# Fitting an antibody to the acidic surface of an acyl carrier protein

How does a binder hold a surface where negatively charged side chains lie among hydrophobic ones? Burying a carboxylate costs it its water, so it usually needs a charged or hydrogen-bonding partner, while its nonpolar neighbours need a close fit. Our target, an acyl carrier protein from Bacillaceae, poses this problem across a largely helical site, and our binder is an antibody Fv. All structures and outcomes here are computed from models of the interface, not measured.

Target sequence: MEINNECFIKILKQFVKQDIEDNWETNLGDLGIDSMASIEVLLEIEENYNISFPDELLTADTFSSAKSLWESLELLLVNEGSENEGIV

Starting binder: VH: EVHLVESGGALVKPGGSLKLSCAASGFTIGFNQMSWVRQTPDKRLEWVATISPGIDLTYYPDSVKGQFTISRDNAKNTLYLQMSSLKSEDTAMYYCSIKENSDMHYWGQGTSVTVSS VL: DVLMTQTPLSLPVSLGDQASISCKSSQSLLRSLGYYYLEWYLQKPGQSPKLLVYKGSKLASGVPDRFSGSGSGTDFTLKISRVEAEDLGTYYCFQKFQKQRAFGGGTKLEIK

Heavy-chain residues carry the prefix H:, light-chain residues L:, and target residues none. Numbering runs sequentially along each chain. Each round makes substitutions in the incumbent, the best design so far, and is judged against it.

## Round 1

H:Pro53Ser, H:Ile55Pro, H:Leu57Ile and H:Ser102Glu make what is likely a far poorer binder than the starting design. Originally, in CDR-H2, H:Pro53 rests against Cys7 and Tyr49, H:Ile55 against Ile3 and Leu77, and H:Leu57 against Glu80. In CDR-H3, H:Ser102 hydrogen-bonds to Glu44.

The variant cannot be placed reliably on the target, so its contacts are unknown. Moving a proline may reshape CDR-H2, and a glutamate may repel Glu44. The starting design remains the incumbent.

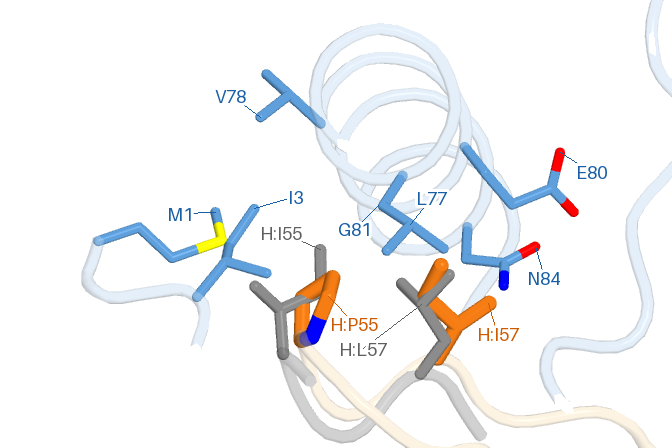
H:Ile55Pro and H:Leu57Ile near Ile3, Leu77 and Glu80, with old side chains in gray, new ones in orange and target residues in blue. Throughout, dashed lines are the polar contacts of just the one model drawn; the text counts only contacts that most of the models share.

## Round 2

L:Arg31His, L:Ser32Arg and L:Arg101Lys yield a binder predicted to grip the target more firmly than the incumbent. In CDR-L1, L:His31 gives up the arginine's salt bridge to Glu47 and hydrogen bond to the Leu43 backbone. It instead leans on Leu43 and hydrogen-bonds to Glu46.

Where serine only grazed Leu43, L:Arg32 forms salt bridges with Glu46 and Asp55 and bonds to the Phe53 backbone. L:Lys101 preserves the hydrogen bond to Asn50. The relocated arginine plausibly helps by reaching additional acids, though it is not tested alone. All three substitutions carry forward.

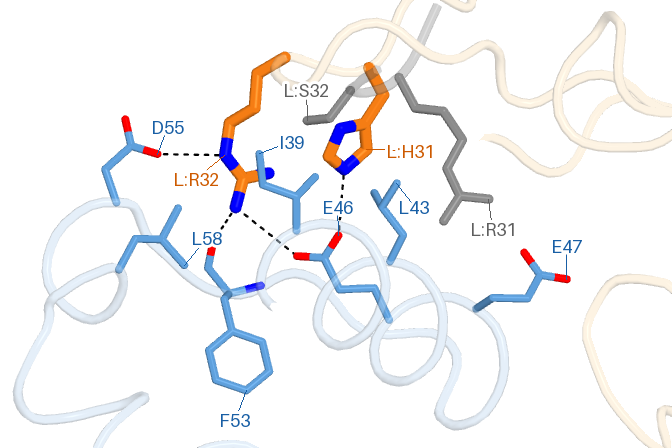
L:Arg31His and L:Ser32Arg with Leu43, Glu46, Glu47, Phe53 and Asp55.

## Round 3

Once H:Gly30Tyr, H:Ser52Asn, H:Leu57Asn and L:Gln98Pro are in place, the binder is expected to bind more tightly. H:Tyr30 gives CDR-H1 a contact with Asn4 that glycine lacked. H:Asn52 keeps serine's hydrogen bond to the Tyr49 backbone and also nestles against that residue. H:Asn57 trades contact with Glu80 for a bond to the Leu77 backbone.

In CDR-L3, L:Pro98 settles against Asn50 and Ile51, where glutamine only brushed Asn50. H:Gly54 also gains a backbone-to-backbone hydrogen bond with Asn4. Backbone bonds demand precise geometry, so these may signal a closer fit. This variant becomes the incumbent.

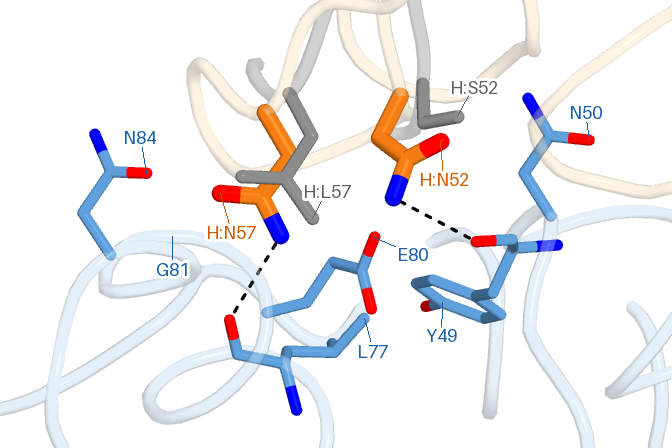
H:Leu57Asn and H:Ser52Asn with Tyr49, Asn50, Leu77 and Glu80.

## Round 4

With H:Tyr30Thr, H:Asn101Gly, H:Ser102Gly and L:Lys99Arg, predicted binding goes down. H:Thr30 loses Asn4, and H:Gly102 has no hydroxyl to offer Glu44. H:Gly101 gains a backbone bond to Asn48, and L:Arg99 adds Glu83 to the existing Glu80 salt bridge.

Elsewhere, H:Asn32 releases Lys10 and H:Asn52 releases Tyr49. These losses, perhaps with the flexibility of adjacent glycines, seem to outweigh the gains. The incumbent stays.

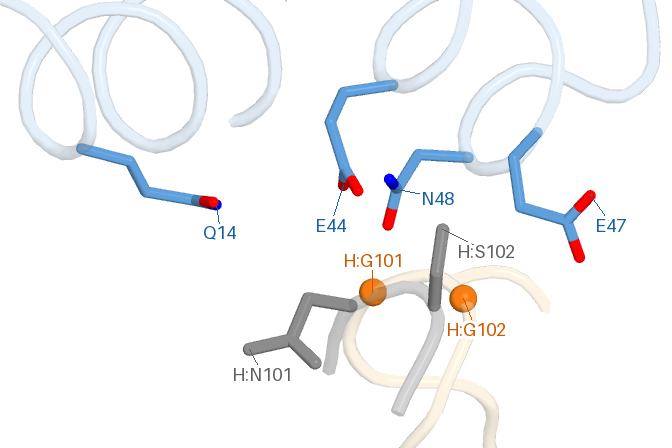
H:Ser102Gly and H:Asn101Gly with Gln14, Glu44, Glu47 and Asn48.

## Round 5

The binder with H:Thr50Lys, H:Tyr59Arg and L:Leu33Phe should bind less avidly than the incumbent. H:Arg59 replaces tyrosine's packing against Asn50 and Glu80 with a salt bridge to Glu80 and a hydrogen bond to Asn84. H:Lys50, like threonine, hardly reaches Asn50, and L:Phe33 keeps leucine's contacts with Ile39, Leu42 and Leu43.

Meanwhile, the H:Asn52 and H:Gly54 bonds to the target backbone disappear. Extra charge apparently cannot make up for a disturbed CDR-H2, and nothing is kept.

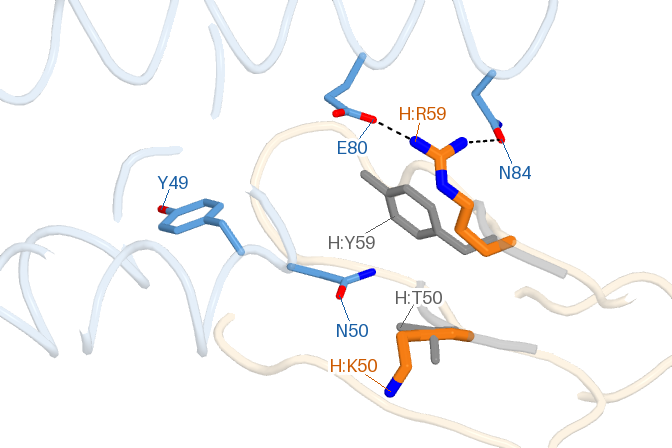
H:Tyr59Arg and H:Thr50Lys with Tyr49, Asn50, Glu80 and Asn84.

## Round 6

Given H:Tyr59Leu and L:Pro98Leu, the binder is predicted to underperform the incumbent. H:Leu59 retains Asn50 but loses Glu80, while L:Leu98 only skims Asn50 and Ser52, giving up proline's snug contact with Asn50 and Ile51.

H:Asn52, H:Gly54 and H:Asn57 all lose their bonds to the target backbone. The original rings may help seat the binder around Asn50, and both stay.

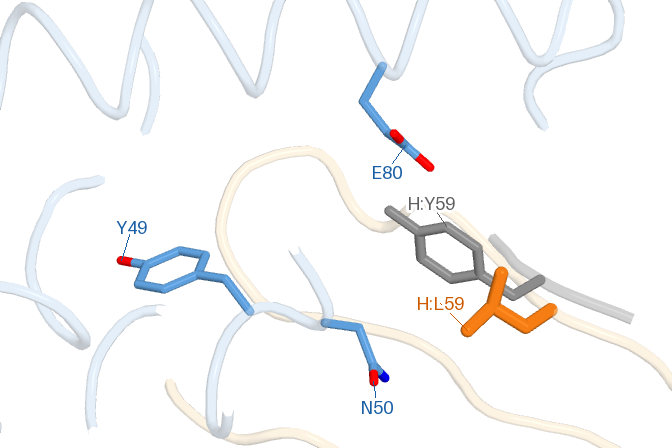
H:Tyr59Leu with Tyr49, Asn50 and Glu80.

## Round 7

H:Asn32Gln and H:Pro53Asn give what is likely a much poorer binder. Glutamine is only a methylene longer than asparagine, yet the hydrogen bond to Lys10 vanishes. H:Asn53 keeps Tyr49 and bonds to the Asn48 backbone, but leaves Cys7, while H:Gln33 loses its own bond to Asn48.

Either a misplaced amide or the loss of proline's rigid, nonpolar ring could be responsible. The incumbent stands.

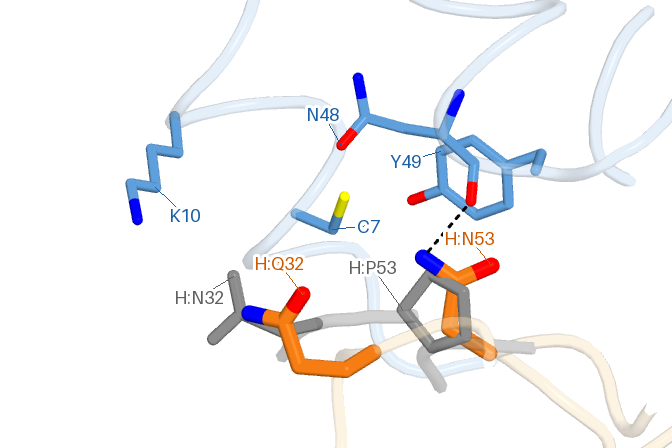
H:Pro53Asn and H:Asn32Gln with Cys7, Lys10, Asn48 and Tyr49.

## Round 8

H:Tyr30Asn and H:Lys99Leu yield a binder predicted to grip far less firmly. H:Lys99 lies against Glu47 and forms a salt bridge with it, whereas leucine makes no lasting target contact. H:Asn30 only grazes Asn4 and Glu6.

Shrinking H:Tyr30 cost less in round 4, which points toward the lost charge as the larger problem. Neither substitution is retained.

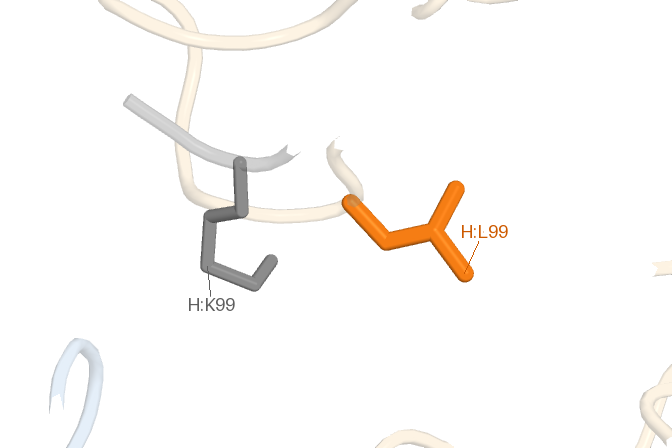
H:Lys99Leu, with the old binder laid onto the new pose and no target residue near enough to draw.

## Round 9

With H:Tyr30Ser, H:Ser102Pro and H:His105Tyr in place, the binder is expected to bind more loosely. H:Ser30 loses Asn4, and H:Pro102 touches Glu44 but cannot donate serine's hydrogen bond. H:Tyr105 reaches Glu47 with a hydrogen bond that histidine did not make.

The backbone bonds from H:Gly54 to Asn4 and from H:Glu100 to Lys10 also go, which may outweigh that gain. The incumbent is unchanged.

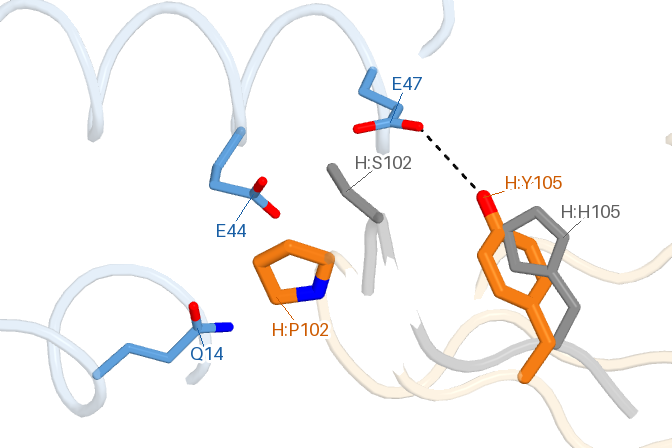
H:Ser102Pro and H:His105Tyr with Gln14, Glu44 and Glu47.

## Round 10

With L:Leu33Phe and L:Tyr37Arg, predicted binding goes up. L:Phe33 keeps only Ile39, while neighbouring L:Arg32 takes over Leu42 and Leu43 and lets go of Asp55. L:Arg37, like the tyrosine, scarcely meets Ser52, and L:Pro98 loses Ile51.

The contacts do not readily explain the gain. Added positive charge near an acidic protein may help, but phenylalanine also appeared in the unsuccessful round 5, and neither substitution is isolated. Both join the incumbent.

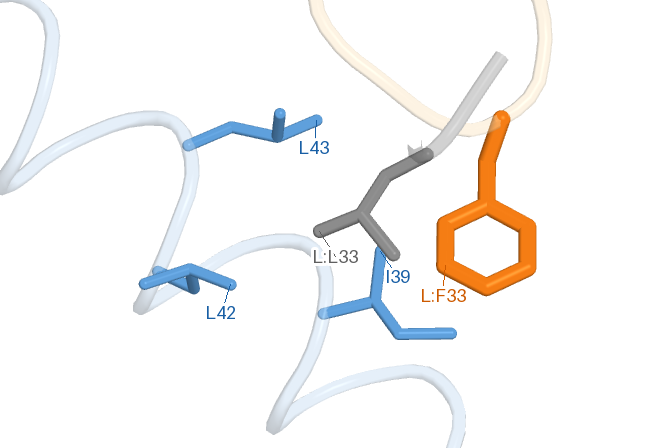
L:Leu33Phe with Ile39, Leu42 and Leu43.

## Round 11

The binder with H:Pro53Leu and L:Arg32Lys should bind far less avidly. Locally, little looks amiss: H:Leu53 still meets Cys7 and Tyr49. L:Lys32 keeps the Glu46 salt bridge and Phe53 backbone bond, exchanges Leu43 for Leu58, and bonds to Ser52.

However, H:Asn32 loses Lys10 and H:Gly54 loses Asn4. Proline may matter for shaping its loop, something a hydrophobic replacement cannot copy. The incumbent remains.

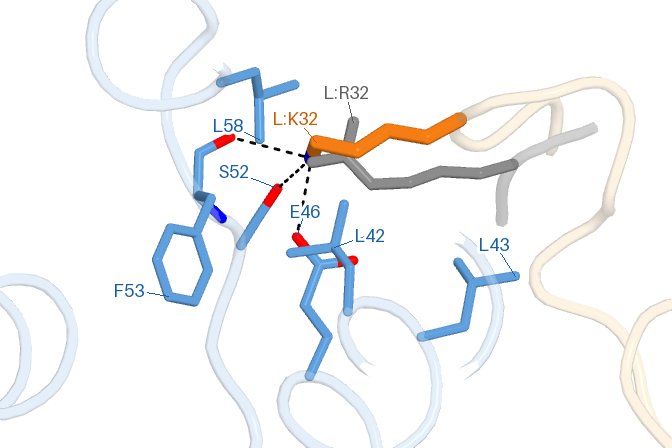
L:Arg32Lys with Leu42, Leu43, Glu46, Ser52, Phe53 and Leu58.

## Round 12

Carrying H:Pro53Arg and H:Lys99Met, the binder is predicted to fall far short of the incumbent. H:Arg53 keeps Cys7 and Tyr49 and adds hydrogen bonds to Asn48, but CDR-H1 loses contacts with Asn4, Glu6 and Lys10.

Methionine resembles lysine in shape but lacks its charge, and it holds neither Glu47 nor Asn48. Either change could be costly, and both are dropped.

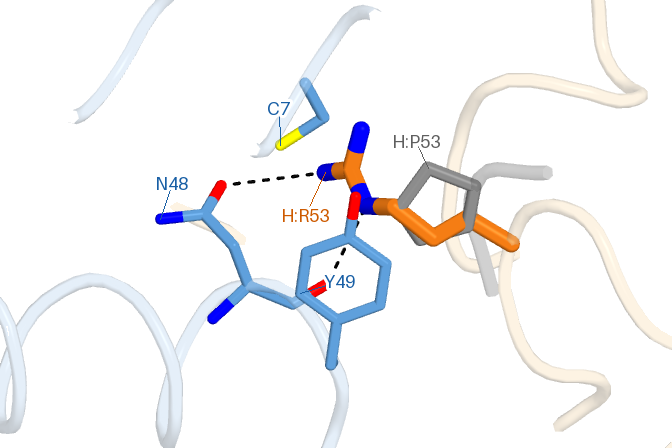
H:Pro53Arg with Cys7, Asn48 and Tyr49.

## Round 13

H:Asn52Ser and L:Phe33Tyr make a binder that is likely on par with the incumbent. H:Ser52 slips away from Tyr49, losing the backbone bond, while L:Tyr33 meets Ile39 as phenylalanine does.

New hydrogen bonds from H:Tyr59 to Glu80 and L:Arg37 to Ser52 may compensate, suggesting that the Tyr49 bond is dispensable here. The incumbent is kept.

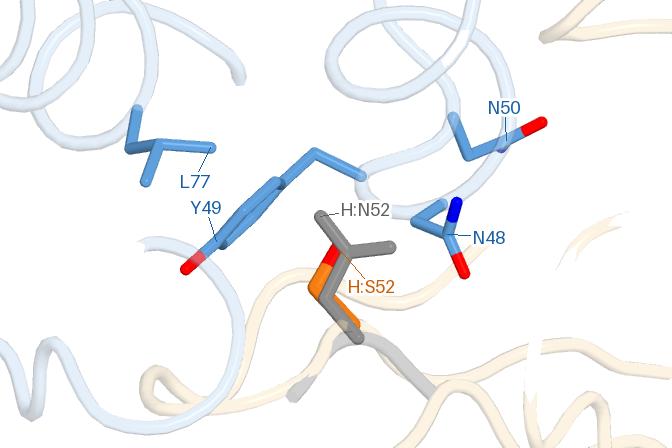
H:Asn52Ser with Asn48, Tyr49, Asn50 and Leu77.

## Round 14

H:Thr50Ser, H:Tyr59Lys and H:Ser102Arg yield a binder predicted to grip about as firmly. H:Ser50 stays peripheral. H:Lys59 replaces tyrosine's packing with a bond to the Asn50 backbone and a salt bridge to Glu80, but L:Lys99 loses its own bridge to that acid.

H:Arg102 trades serine's hydrogen bonds with Glu44 and Glu47 for a Glu40 salt bridge, a Gln14 hydrogen bond and packing against Glu44. These exchanges seem to cancel, and the incumbent stays.

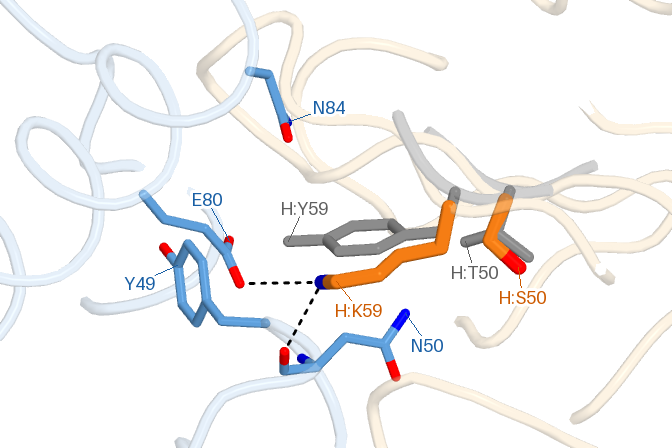
H:Tyr59Lys and H:Thr50Ser with Tyr49, Asn50, Glu80 and Asn84.

## Round 15

Once H:Pro53Ser, H:Lys99Leu and H:Ser102Arg are introduced, the binder is expected to bind far more loosely. H:Ser53 still touches Cys7 and Tyr49, but H:Leu99 abandons Glu47 and Asn48. H:Arg102 forms a salt bridge with Glu44 and leaves Glu47.

That arginine was tolerated in round 14, so suspicion falls on the other substitutions. Positive charge nearby does not appear to rescue them, and none is kept.

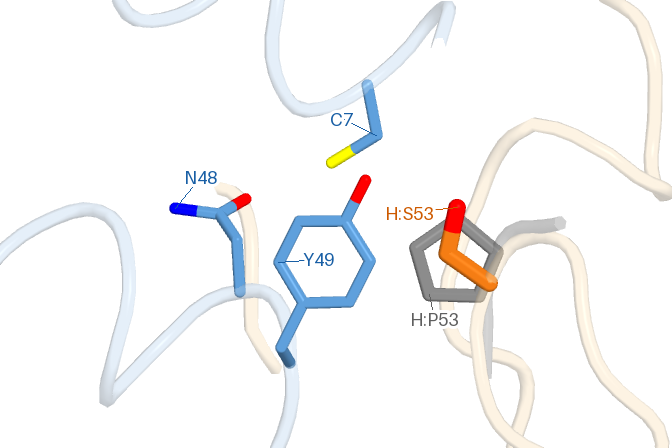
H:Pro53Ser with Cys7, Asn48 and Tyr49.

## Round 16

With H:Lys99Thr and L:His31Lys, predicted binding drops sharply. L:Lys31 keeps Leu43 and turns histidine's hydrogen bond with Glu46 into a salt bridge. H:Thr99, short and neutral, loses Glu47 and Asn48, and the H:Gly54 and H:Asn57 bonds to the target backbone also break.

Where the charge sits seems to matter, since a bridge to Glu46 does not offset these losses. The incumbent holds.

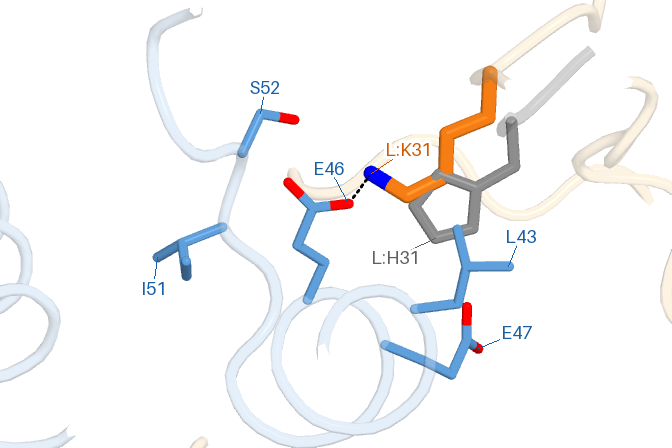
L:His31Lys with Leu43, Glu46 and Glu47.

## Round 17

The binder with H:Asn32Gln, H:Thr50Gly, H:Ser102Tyr and L:Arg37Ala should bind much less avidly. H:Gln32 again misses the hydrogen bond to Lys10. H:Tyr102 covers Leu43, Glu44 and Glu47 without serine's hydrogen bonds, which may leave the acids poorly satisfied.

H:Gly50 and L:Ala37 lose their faint contacts, and backbone bonds to Asn48 and Tyr49 disappear. The echo of round 7 implicates H:Gln32 without isolating it. Nothing carries forward.

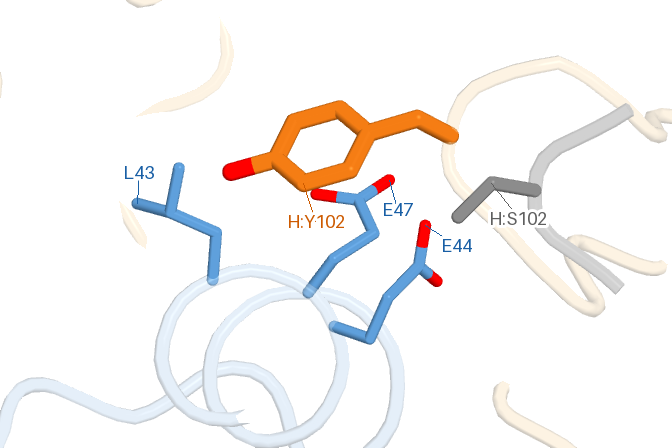
H:Ser102Tyr with Leu43, Glu44 and Glu47.

## Round 18

Given H:Phe31Val, H:Thr50Val, H:Lys99Arg and H:Ser102Leu, the binder is predicted to underperform the incumbent. H:Val31 keeps Glu6 but shifts from Asn4 toward Cys7 and Lys10, and H:Val50 stays peripheral. H:Leu102 replaces hydrogen bonds to Glu44 and Glu47 with nonpolar contact, and CDR-H2 loses bonds to the target backbone.

H:Arg99 preserves the Glu47 salt bridge, which may explain why the decline is milder than with neutral residues there. The incumbent stays.

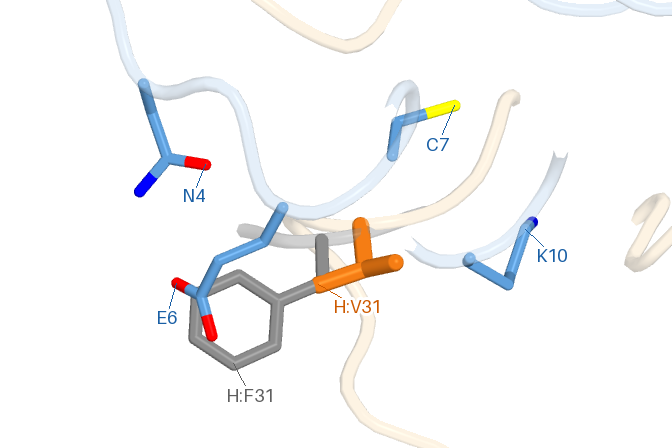
H:Phe31Val with Asn4, Glu6, Cys7 and Lys10.

## What this target wants

The best design is the one from round 10, which combines the substitutions of rounds 2, 3 and 10. It has a confidently modelled interface and is predicted to bind far better than the start.

Final binder: VH: EVHLVESGGALVKPGGSLKLSCAASGFTIYFNQMSWVRQTPDKRLEWVATINPGIDNTYYPDSVKGQFTISRDNAKNTLYLQMSSLKSEDTAMYYCSIKENSDMHYWGQGTSVTVSS VL: DVLMTQTPLSLPVSLGDQASISCKSSQSLLHRFGYYRLEWYLQKPGQSPKLLVYKGSKLASGVPDRFSGSGSGTDFTLKISRVEAEDLGTYYCFQKFPKQKAFGGGTKLEIK

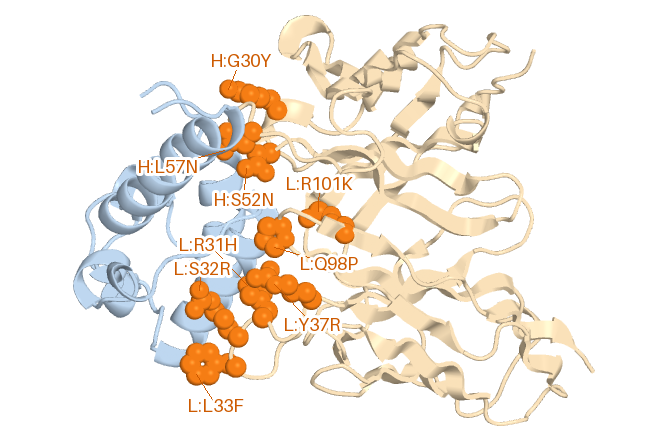
The final complex, with the target pale blue, the binder pale orange and side chains that differ from the start as orange spheres.

The predictions favor positive charges placed against particular acids: H:Lys99 and L:Lys96 at Glu47, L:Arg32 at Glu46, and L:Lys55 at Glu44. A hydrogen-bond donor at H:102, serine or arginine, also suits this acidic helix. On the hydrophobic patch beside it, they favor an aromatic ring at L:33 against Ile39, with L:His31 and L:Tyr35 over Leu43.

Across the rest of the site, they favor precise shape: H:Pro53 against Cys7 and Tyr49, the short amide of H:Asn32 at Lys10, H:Tyr30 at Asn4, L:Pro98 at Asn50, and H:Gly54 and H:Asn57 bonded to the target backbone. H:52 and H:59 appear more forgiving.

Although no substitution is tested alone, the predictions consistently disfavor neutralizing H:Lys99, replacing H:Pro53, lengthening H:Asn32 or shrinking H:Tyr30. They also caution against gaining a salt bridge at the expense of the CDR-H2 fit.